# Side-chain swaps in a nanobody against a helix-turn-helix regulator

The target is a helix-turn-helix transcriptional regulator from Parachlamydiales.

Target sequence: MSVDRFIEECFGDLPRWAVTLQGLRNREGLTQKKLGEIIGVEQTNISKMEWGKRHIGKQLAMRIAKVFDIDYRLFL

Starting nanobody (both chains are numbered sequentially): QVQLQESGGGLVQPGGSLRLSCAASGRISNIIMMSWFRQAPGKEREFVAVAGWNDDDTFYADSVQGRFTVSRDDAKNTVYLQMNSLKPEDTAVYYCAILTLTLGLKLEVYWGQGTQVTVSA

All structures and outcomes here are computed predictions, untested by experiment.

## Round 1

Q: What is the predicted net effect on binding of Ile32Lys (CDR1) with Phe59His (CDR2)?

A: No net effect, so neither is kept. Ile32 rests on target Gly23 and Leu24, whereas charged Lys32 finds no stable partner. His59 keeps target Phe11 and trades Trp51 for a hydrogen bond to the Cys10 backbone. The nanobody repositions, and new contacts may offset those lost.

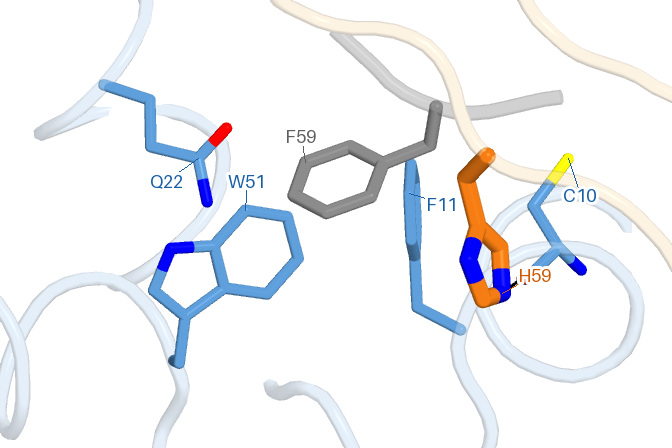
Phe59His near target Cys10, Phe11, Gln22 and Trp51, with the old side chain gray, the new orange and the target blue. Each close-up shows one of several predicted models, with close polar atoms joined by dashes; only those that persist from model to model count as bonds in the text.

## Round 2

Q: What's the modelled binding outcome of Leu99Ile in CDR3?

A: No meaningful shift, and Leu99 stays. Both isomers lie against target Phe6, and isoleucine adds Ile7. The pose moves, however, and binder Ile32 exchanges target Leu24 for Val19, so the trades may cancel.

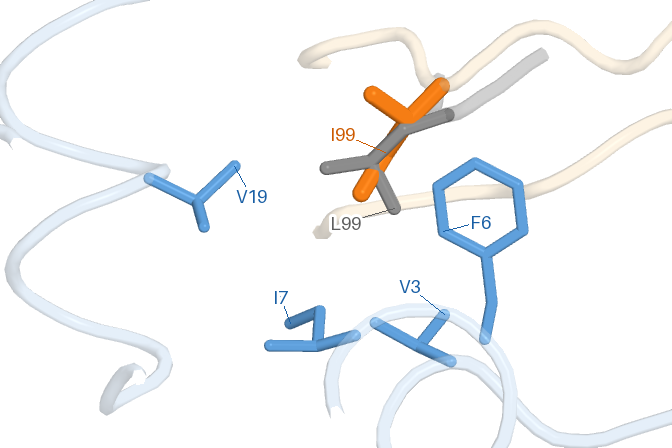
Leu99Ile near target Val3, Phe6, Ile7 and Val19, with the old binder laid onto the new pose.

## Round 3

Q: Is combining Ser29Asp (CDR1) with Gly52Ser, Trp53Lys and Phe59Val (CDR2) predicted to favour binding?

A: It neither favours nor disfavours it, and is dropped. Position 29 loses its backbone hydrogen bond to target Arg27, position 52 remains peripheral, and Lys53 only grazes Asn26, which Trp53 bonds to. Val59 retains target Trp51 but not Phe11. As the pose shifts, binder Asp55 takes over Asp57's salt bridge to target Arg25, perhaps compensating.

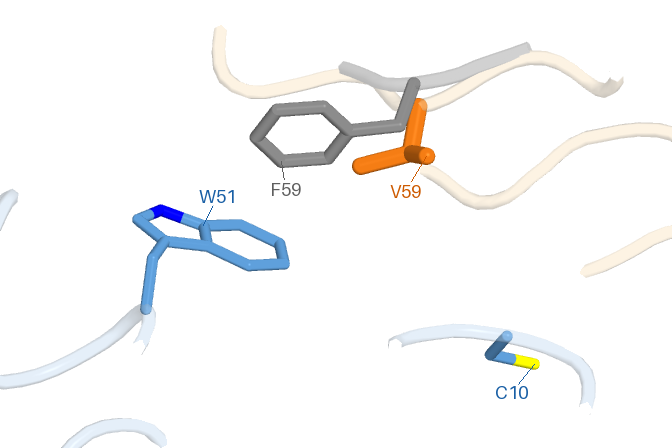
Phe59Val near target Cys10 and Trp51, with the old binder laid onto the new pose.

## Round 4

Q: Predict the consequence of Met33Phe in CDR1 for target engagement.

A: Probably stronger engagement, making this the best design so far. Phenylalanine keeps methionine's contacts with target Phe11 and Val19 and also reaches Gly23. Glycine leaves an open spot on a helix, which a flat ring plausibly covers well. The gain comes despite binder Asp57 losing its salt bridge.

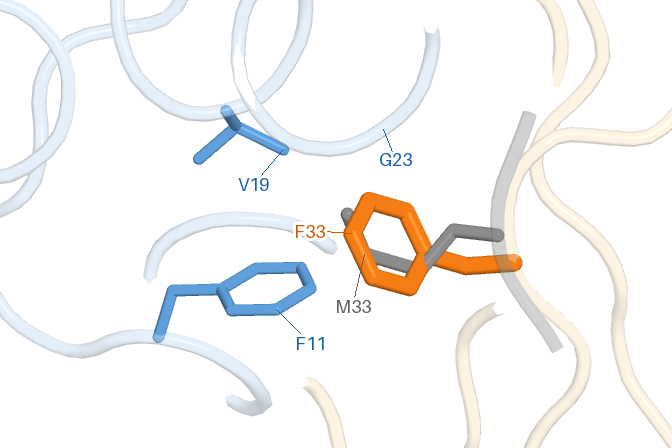
Met33Phe beside target Phe11, Val19 and Gly23.

## Round 5

Q: Is Leu99Phe with Gly104Pro, both in CDR3, predicted to be affinity-enhancing, affinity-reducing or neutral?

A: Affinity-reducing, so both are discarded. Phe99 adds target Val3 to the Phe6 contact. Pro104 touches target Asp71 but lacks glycine's backbone hydrogen bond to it. Proline has no amide hydrogen and stiffens loops, which may also explain binder Leu101 leaving target Leu24 and Ile70, though neither swap is tested alone.

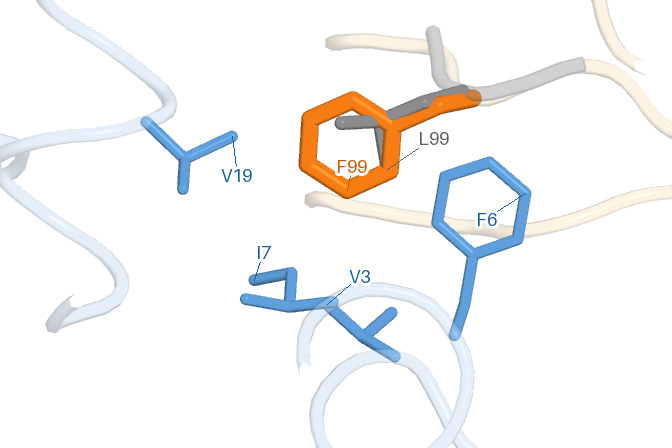
Leu99Phe among target Val3, Phe6, Ile7 and Val19.

## Round 6

Q: What's the likely effect of Leu99Ile now that the binder carries Phe33?

A: A large predicted loss in binding, so Leu99 remains. Either residue contacts target Phe6, while binder Phe33 slips from target Val19 and Ser35 from Phe6. These contacts hardly explain so large a drop. A swap that is neutral in one background can evidently be costly in another.

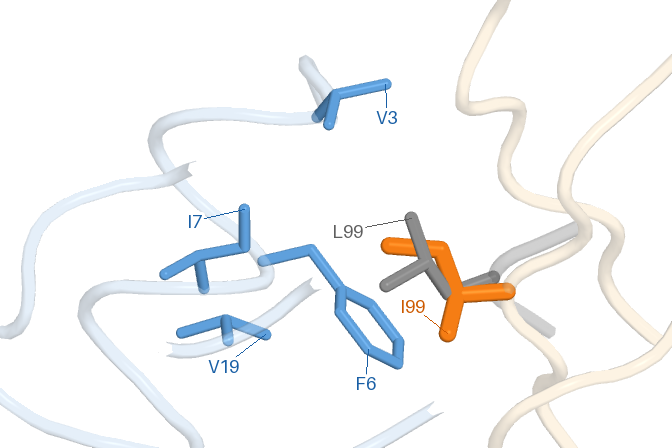
Leu99Ile among target Val3, Phe6, Ile7 and Val19.

## Round 7

Q: What is the predicted net effect of Phe33Met plus the CDR3 swaps Thr102Asp, Lys106Thr and Val109Ile?

A: A net loss in binding, and none is kept. Met33 gives up target Gly23 and the pose shifts. Asp102 merely brushes target Arg27, Thr106 loses lysine's faint touch on Leu74, and Ile109 meets Val3 and Phe6 as valine does. Round 4 makes the missing ring the likeliest cause.

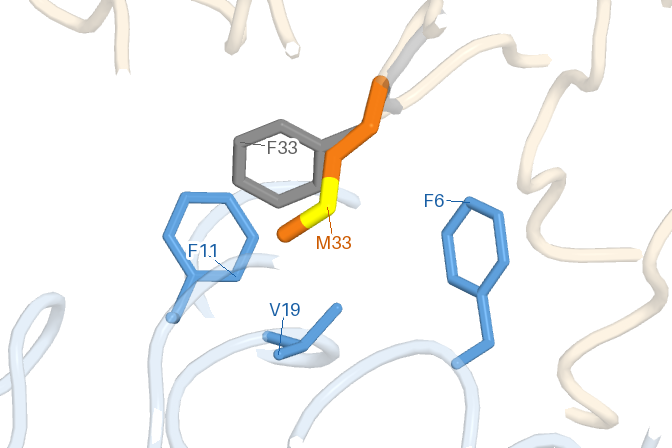
Phe33Met near target Phe6, Phe11 and Val19, with the old binder laid onto the new pose.

## Round 8

Q: What's the modelled binding outcome of Ile32Phe with Phe59Leu?

A: An improvement, and the pair joins the best design so far. Ile32 by now contacts only target Gly23, whereas Phe32 spreads across Thr20, Gly23, Leu24 and Arg27, and its backbone hydrogen-bonds to Asn26. Leu59 preserves the contacts with target Phe11 and Trp51. Wider coverage of the helix suggests that Phe32 contributes, but the swaps are not separated.

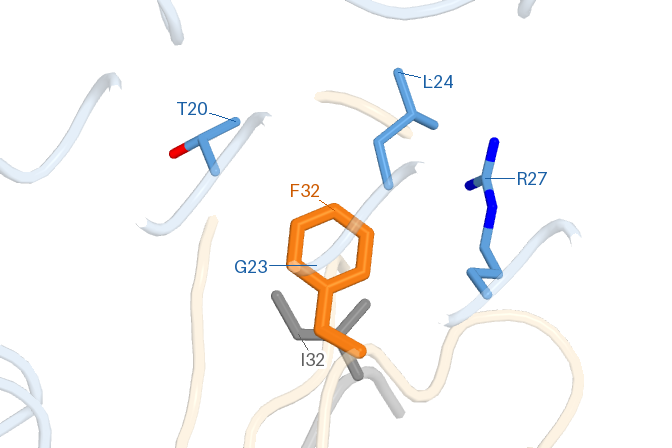
Ile32Phe beside target Thr20, Gly23, Leu24 and Arg27.

## Round 9

Q: Do Phe33Asn, Trp53Phe and the CDR3 swaps Leu107Tyr and Glu108Lys together favour or disfavour predicted binding?

A: They strongly disfavour it and are rejected. Beforehand, Phe33 covers target Phe11, Gln22, Gly23 and Asn26, Trp53 lines the Gly29–Thr31 loop, Leu107 meets Val3 and Glu108 skims it. The variant has no reliable placement, so its contacts cannot be read. Small, polar asparagine replacing the ring at 33 is one suspect.

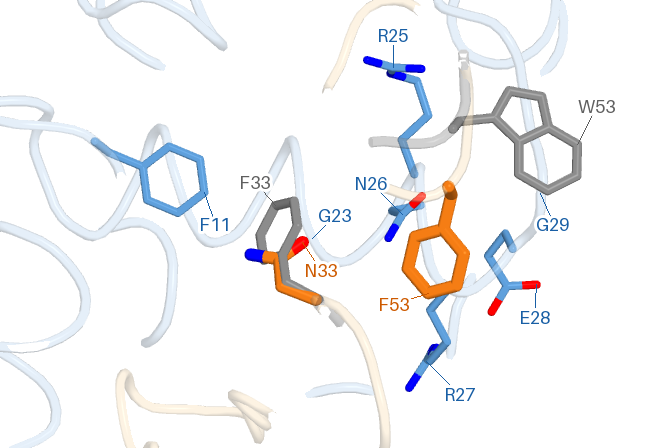
Trp53Phe and Phe33Asn near target Phe11, Gly23 and Arg25 to Gly29, with the variant laid onto the earlier design's pose.

## Round 10

Q: Predict the consequence of Phe32Val with Phe33Met for target engagement.

A: Probably much weaker engagement, so both phenylalanines stay. Val32 retains only target Gly23, and Met33 falls back to Phe11 and Val19. The pose shifts, costing the binder its Trp53 bond to target Asn26 and its regained Asp57 salt bridge to Arg25. Hydrophobicity without the rings' breadth seems insufficient here.

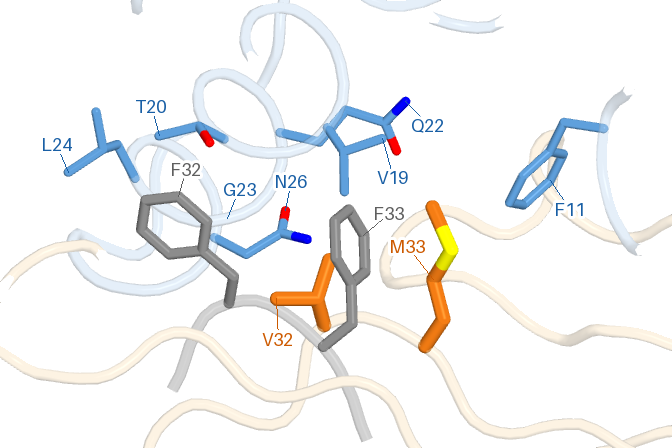
Phe32Val and Phe33Met near target Phe11, Val19, Thr20, Gln22, Gly23, Leu24 and Asn26.

## Round 11

Q: Classify the predicted affinity effect of combining Phe32Tyr, Phe33Tyr, Asp57Glu (CDR2) and Leu59Val.

A: Strongly affinity-reducing, and the set is dropped. Tyr32 holds just target Thr20 and Leu24, and Tyr33 holds Phe11 and Val19, so both leave Gly23. Glu57 trades the target Arg25 salt bridge for a hydrogen bond to Asn26, and Val59 loses Trp51. The added hydroxyls may prevent the rings from seating closely, but any of these swaps could contribute.

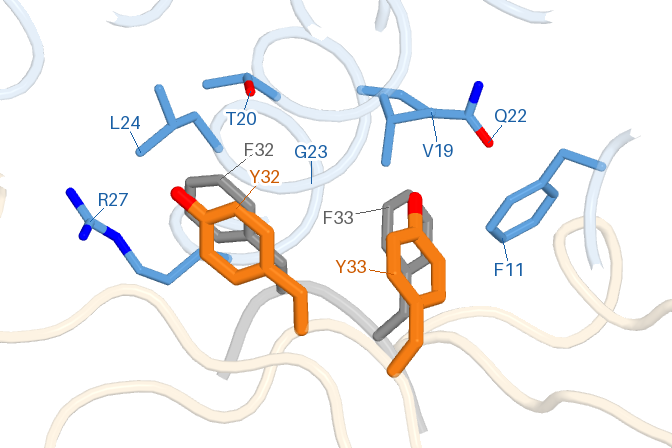
Phe32Tyr and Phe33Tyr near target Phe11, Val19, Thr20, Gln22, Gly23, Leu24 and Arg27.

## Round 12

Q: What's the likely effect of Phe33Tyr with Asp57Arg?

A: Likely a loss in binding, so neither is adopted. Tyr33 hydrogen-bonds to target Gln22 but again leaves Gly23. Arg57 removes a like-charge pairing with target Glu50, bonding to its backbone and to Gln22, but forfeits the Arg25 salt bridge. The new polar contacts apparently fail to repay these losses.

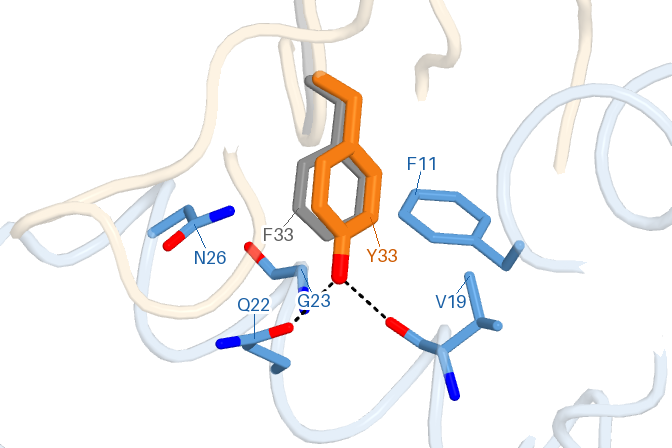
Phe33Tyr beside target Phe11, Val19, Gln22, Gly23 and Asn26.

## Round 13

Q: What is the predicted net effect of Phe33Ala with Asp57Arg?

A: A large net loss in binding, and both are discarded. Ala33 reaches only target Phe11, while Arg57 rests on Trp51 with no salt bridge. The pose moves, and binder Phe32 loses target Thr20, Leu24 and Asn26. Only position 33 differs from round 12, suggesting that bulk there helps seat the neighbouring ring.

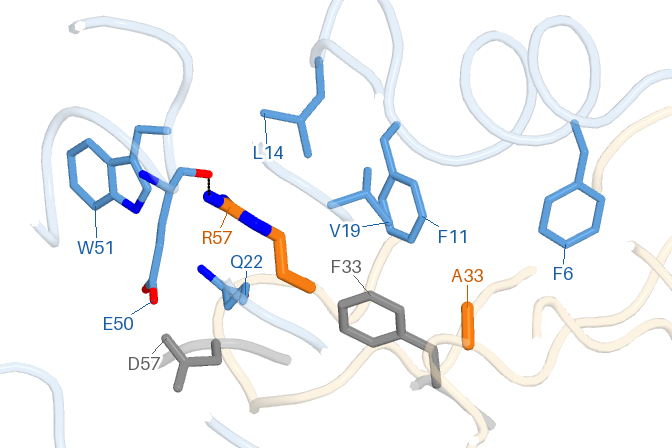
Phe33Ala and Asp57Arg near target Phe6, Phe11, Leu14, Val19, Gln22, Glu50 and Trp51.

## Round 14

Q: What's the modelled binding outcome of Ile28Thr and Ser35Val (CDR1) with Trp53Val and Thr102Asn?

A: An improvement, and all four enter the best design so far. Ser35 only skims target Phe6, whereas nonpolar Val35 nestles against Phe6 and Cys10. Val53 keeps tryptophan's backbone bond to target Asn26 and its contacts with Gly29, Leu30 and Thr31. Positions 28 and 102 have no lasting contact before or after. Better hydrophobic filling at 35 is a plausible but unisolated cause.

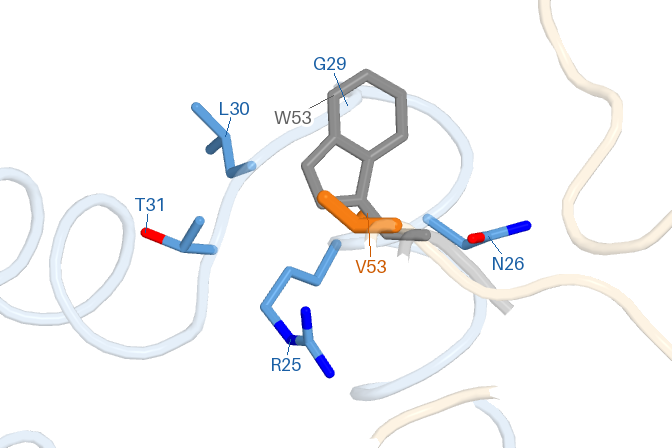
Trp53Val beside target Arg25, Asn26, Gly29, Leu30 and Thr31.

## Round 15

Q: Does Ile31Leu in CDR1 favour or disfavour predicted binding?

A: It disfavours binding, so Ile31 stays. Both residues make only glancing contact with target Arg27, and binder Val53 loses target Thr31. The contacts explain little, though isoleucine's branching near the backbone may help shape CDR1.

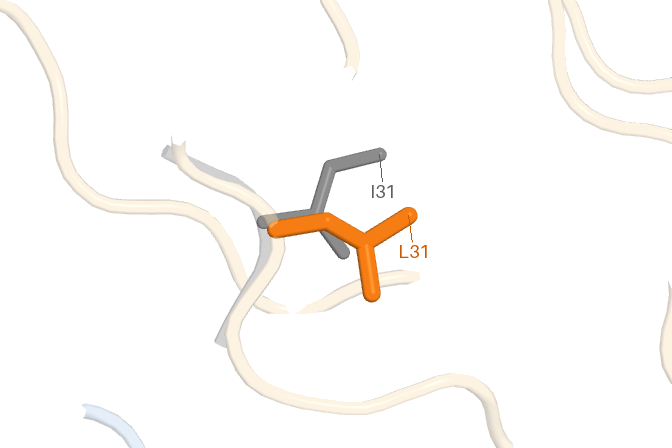
Ile31Leu, with no target residue close enough to be drawn.

## Round 16

Q: Predict the consequence of the CDR3 swaps Leu101Val and Val109Trp for target engagement.

A: Probably much weaker engagement, and neither is kept. The shorter Val101 retains target Leu74 but loses Ile70. Trp109 meets only the Val3 and Phe6 that valine already reaches. Binder Phe32 leaves target Leu24 and Val35 leaves Cys10, so lost reach, excess bulk or both may unsettle the fit.

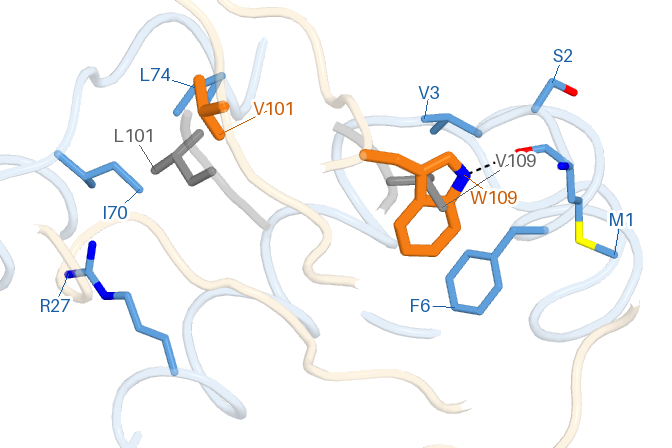
Val109Trp and Leu101Val near target Met1, Ser2, Val3, Phe6, Arg27, Ile70 and Leu74.

## What the predictions favour

The best design overall comes from round 14 and carries Ile28Thr, Ile32Phe, Met33Phe, Ser35Val, Trp53Val, Phe59Leu and Thr102Asn. It is predicted to bind far better than the start, with a confidently modelled interface.

Final sequence: QVQLQESGGGLVQPGGSLRLSCAASGRTSNIFFMVWFRQAPGKEREFVAVAGVNDDDTLYADSVQGRFTVSRDDAKNTVYLQMNSLKPEDTAVYYCAILTLNLGLKLEVYWGQGTQVTVSA

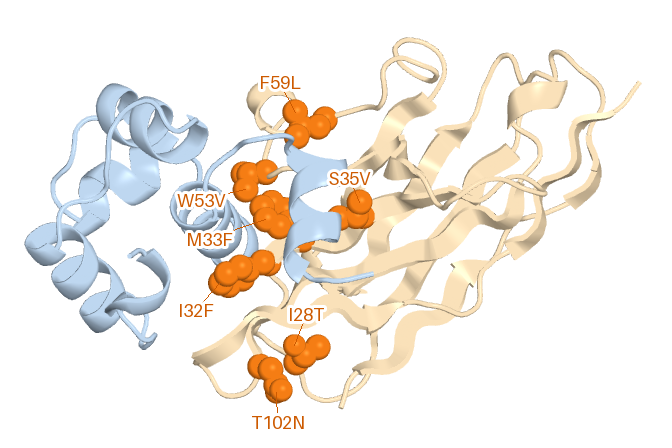
The whole final complex, with the target pale blue, the binder pale orange and side chains that differ from the start as orange spheres.

The predictions favour phenylalanines at binder positions 32 and 33, covering the target helix around Gly23 and reaching Phe11. Only the gain at 33 is shown by a lone swap.

They also favour a nonpolar surface against the target's Met1–Phe11 stretch, formed by binder Val35, Leu99 and Val109 with the untested framework residues Phe37, Phe47 and Trp111. Leucines suit position 59, against target Phe11 and Trp51, and position 101, against Ile70 and Leu74. At the polar edge, binder Asp57 pairs with target Arg25, while binder Arg72 and the backbones of 32 and 53 hydrogen-bond to target Asn26. Valine is large enough at 53.

The predictions argue against Ile31Leu and, with Phe33 present, Leu99Ile. On weaker evidence from combined swaps, they also discourage replacing the paired phenylalanines with smaller or hydroxyl-bearing side chains, replacing Asp57, shortening Leu101, and placing proline at 104 or tryptophan at 109.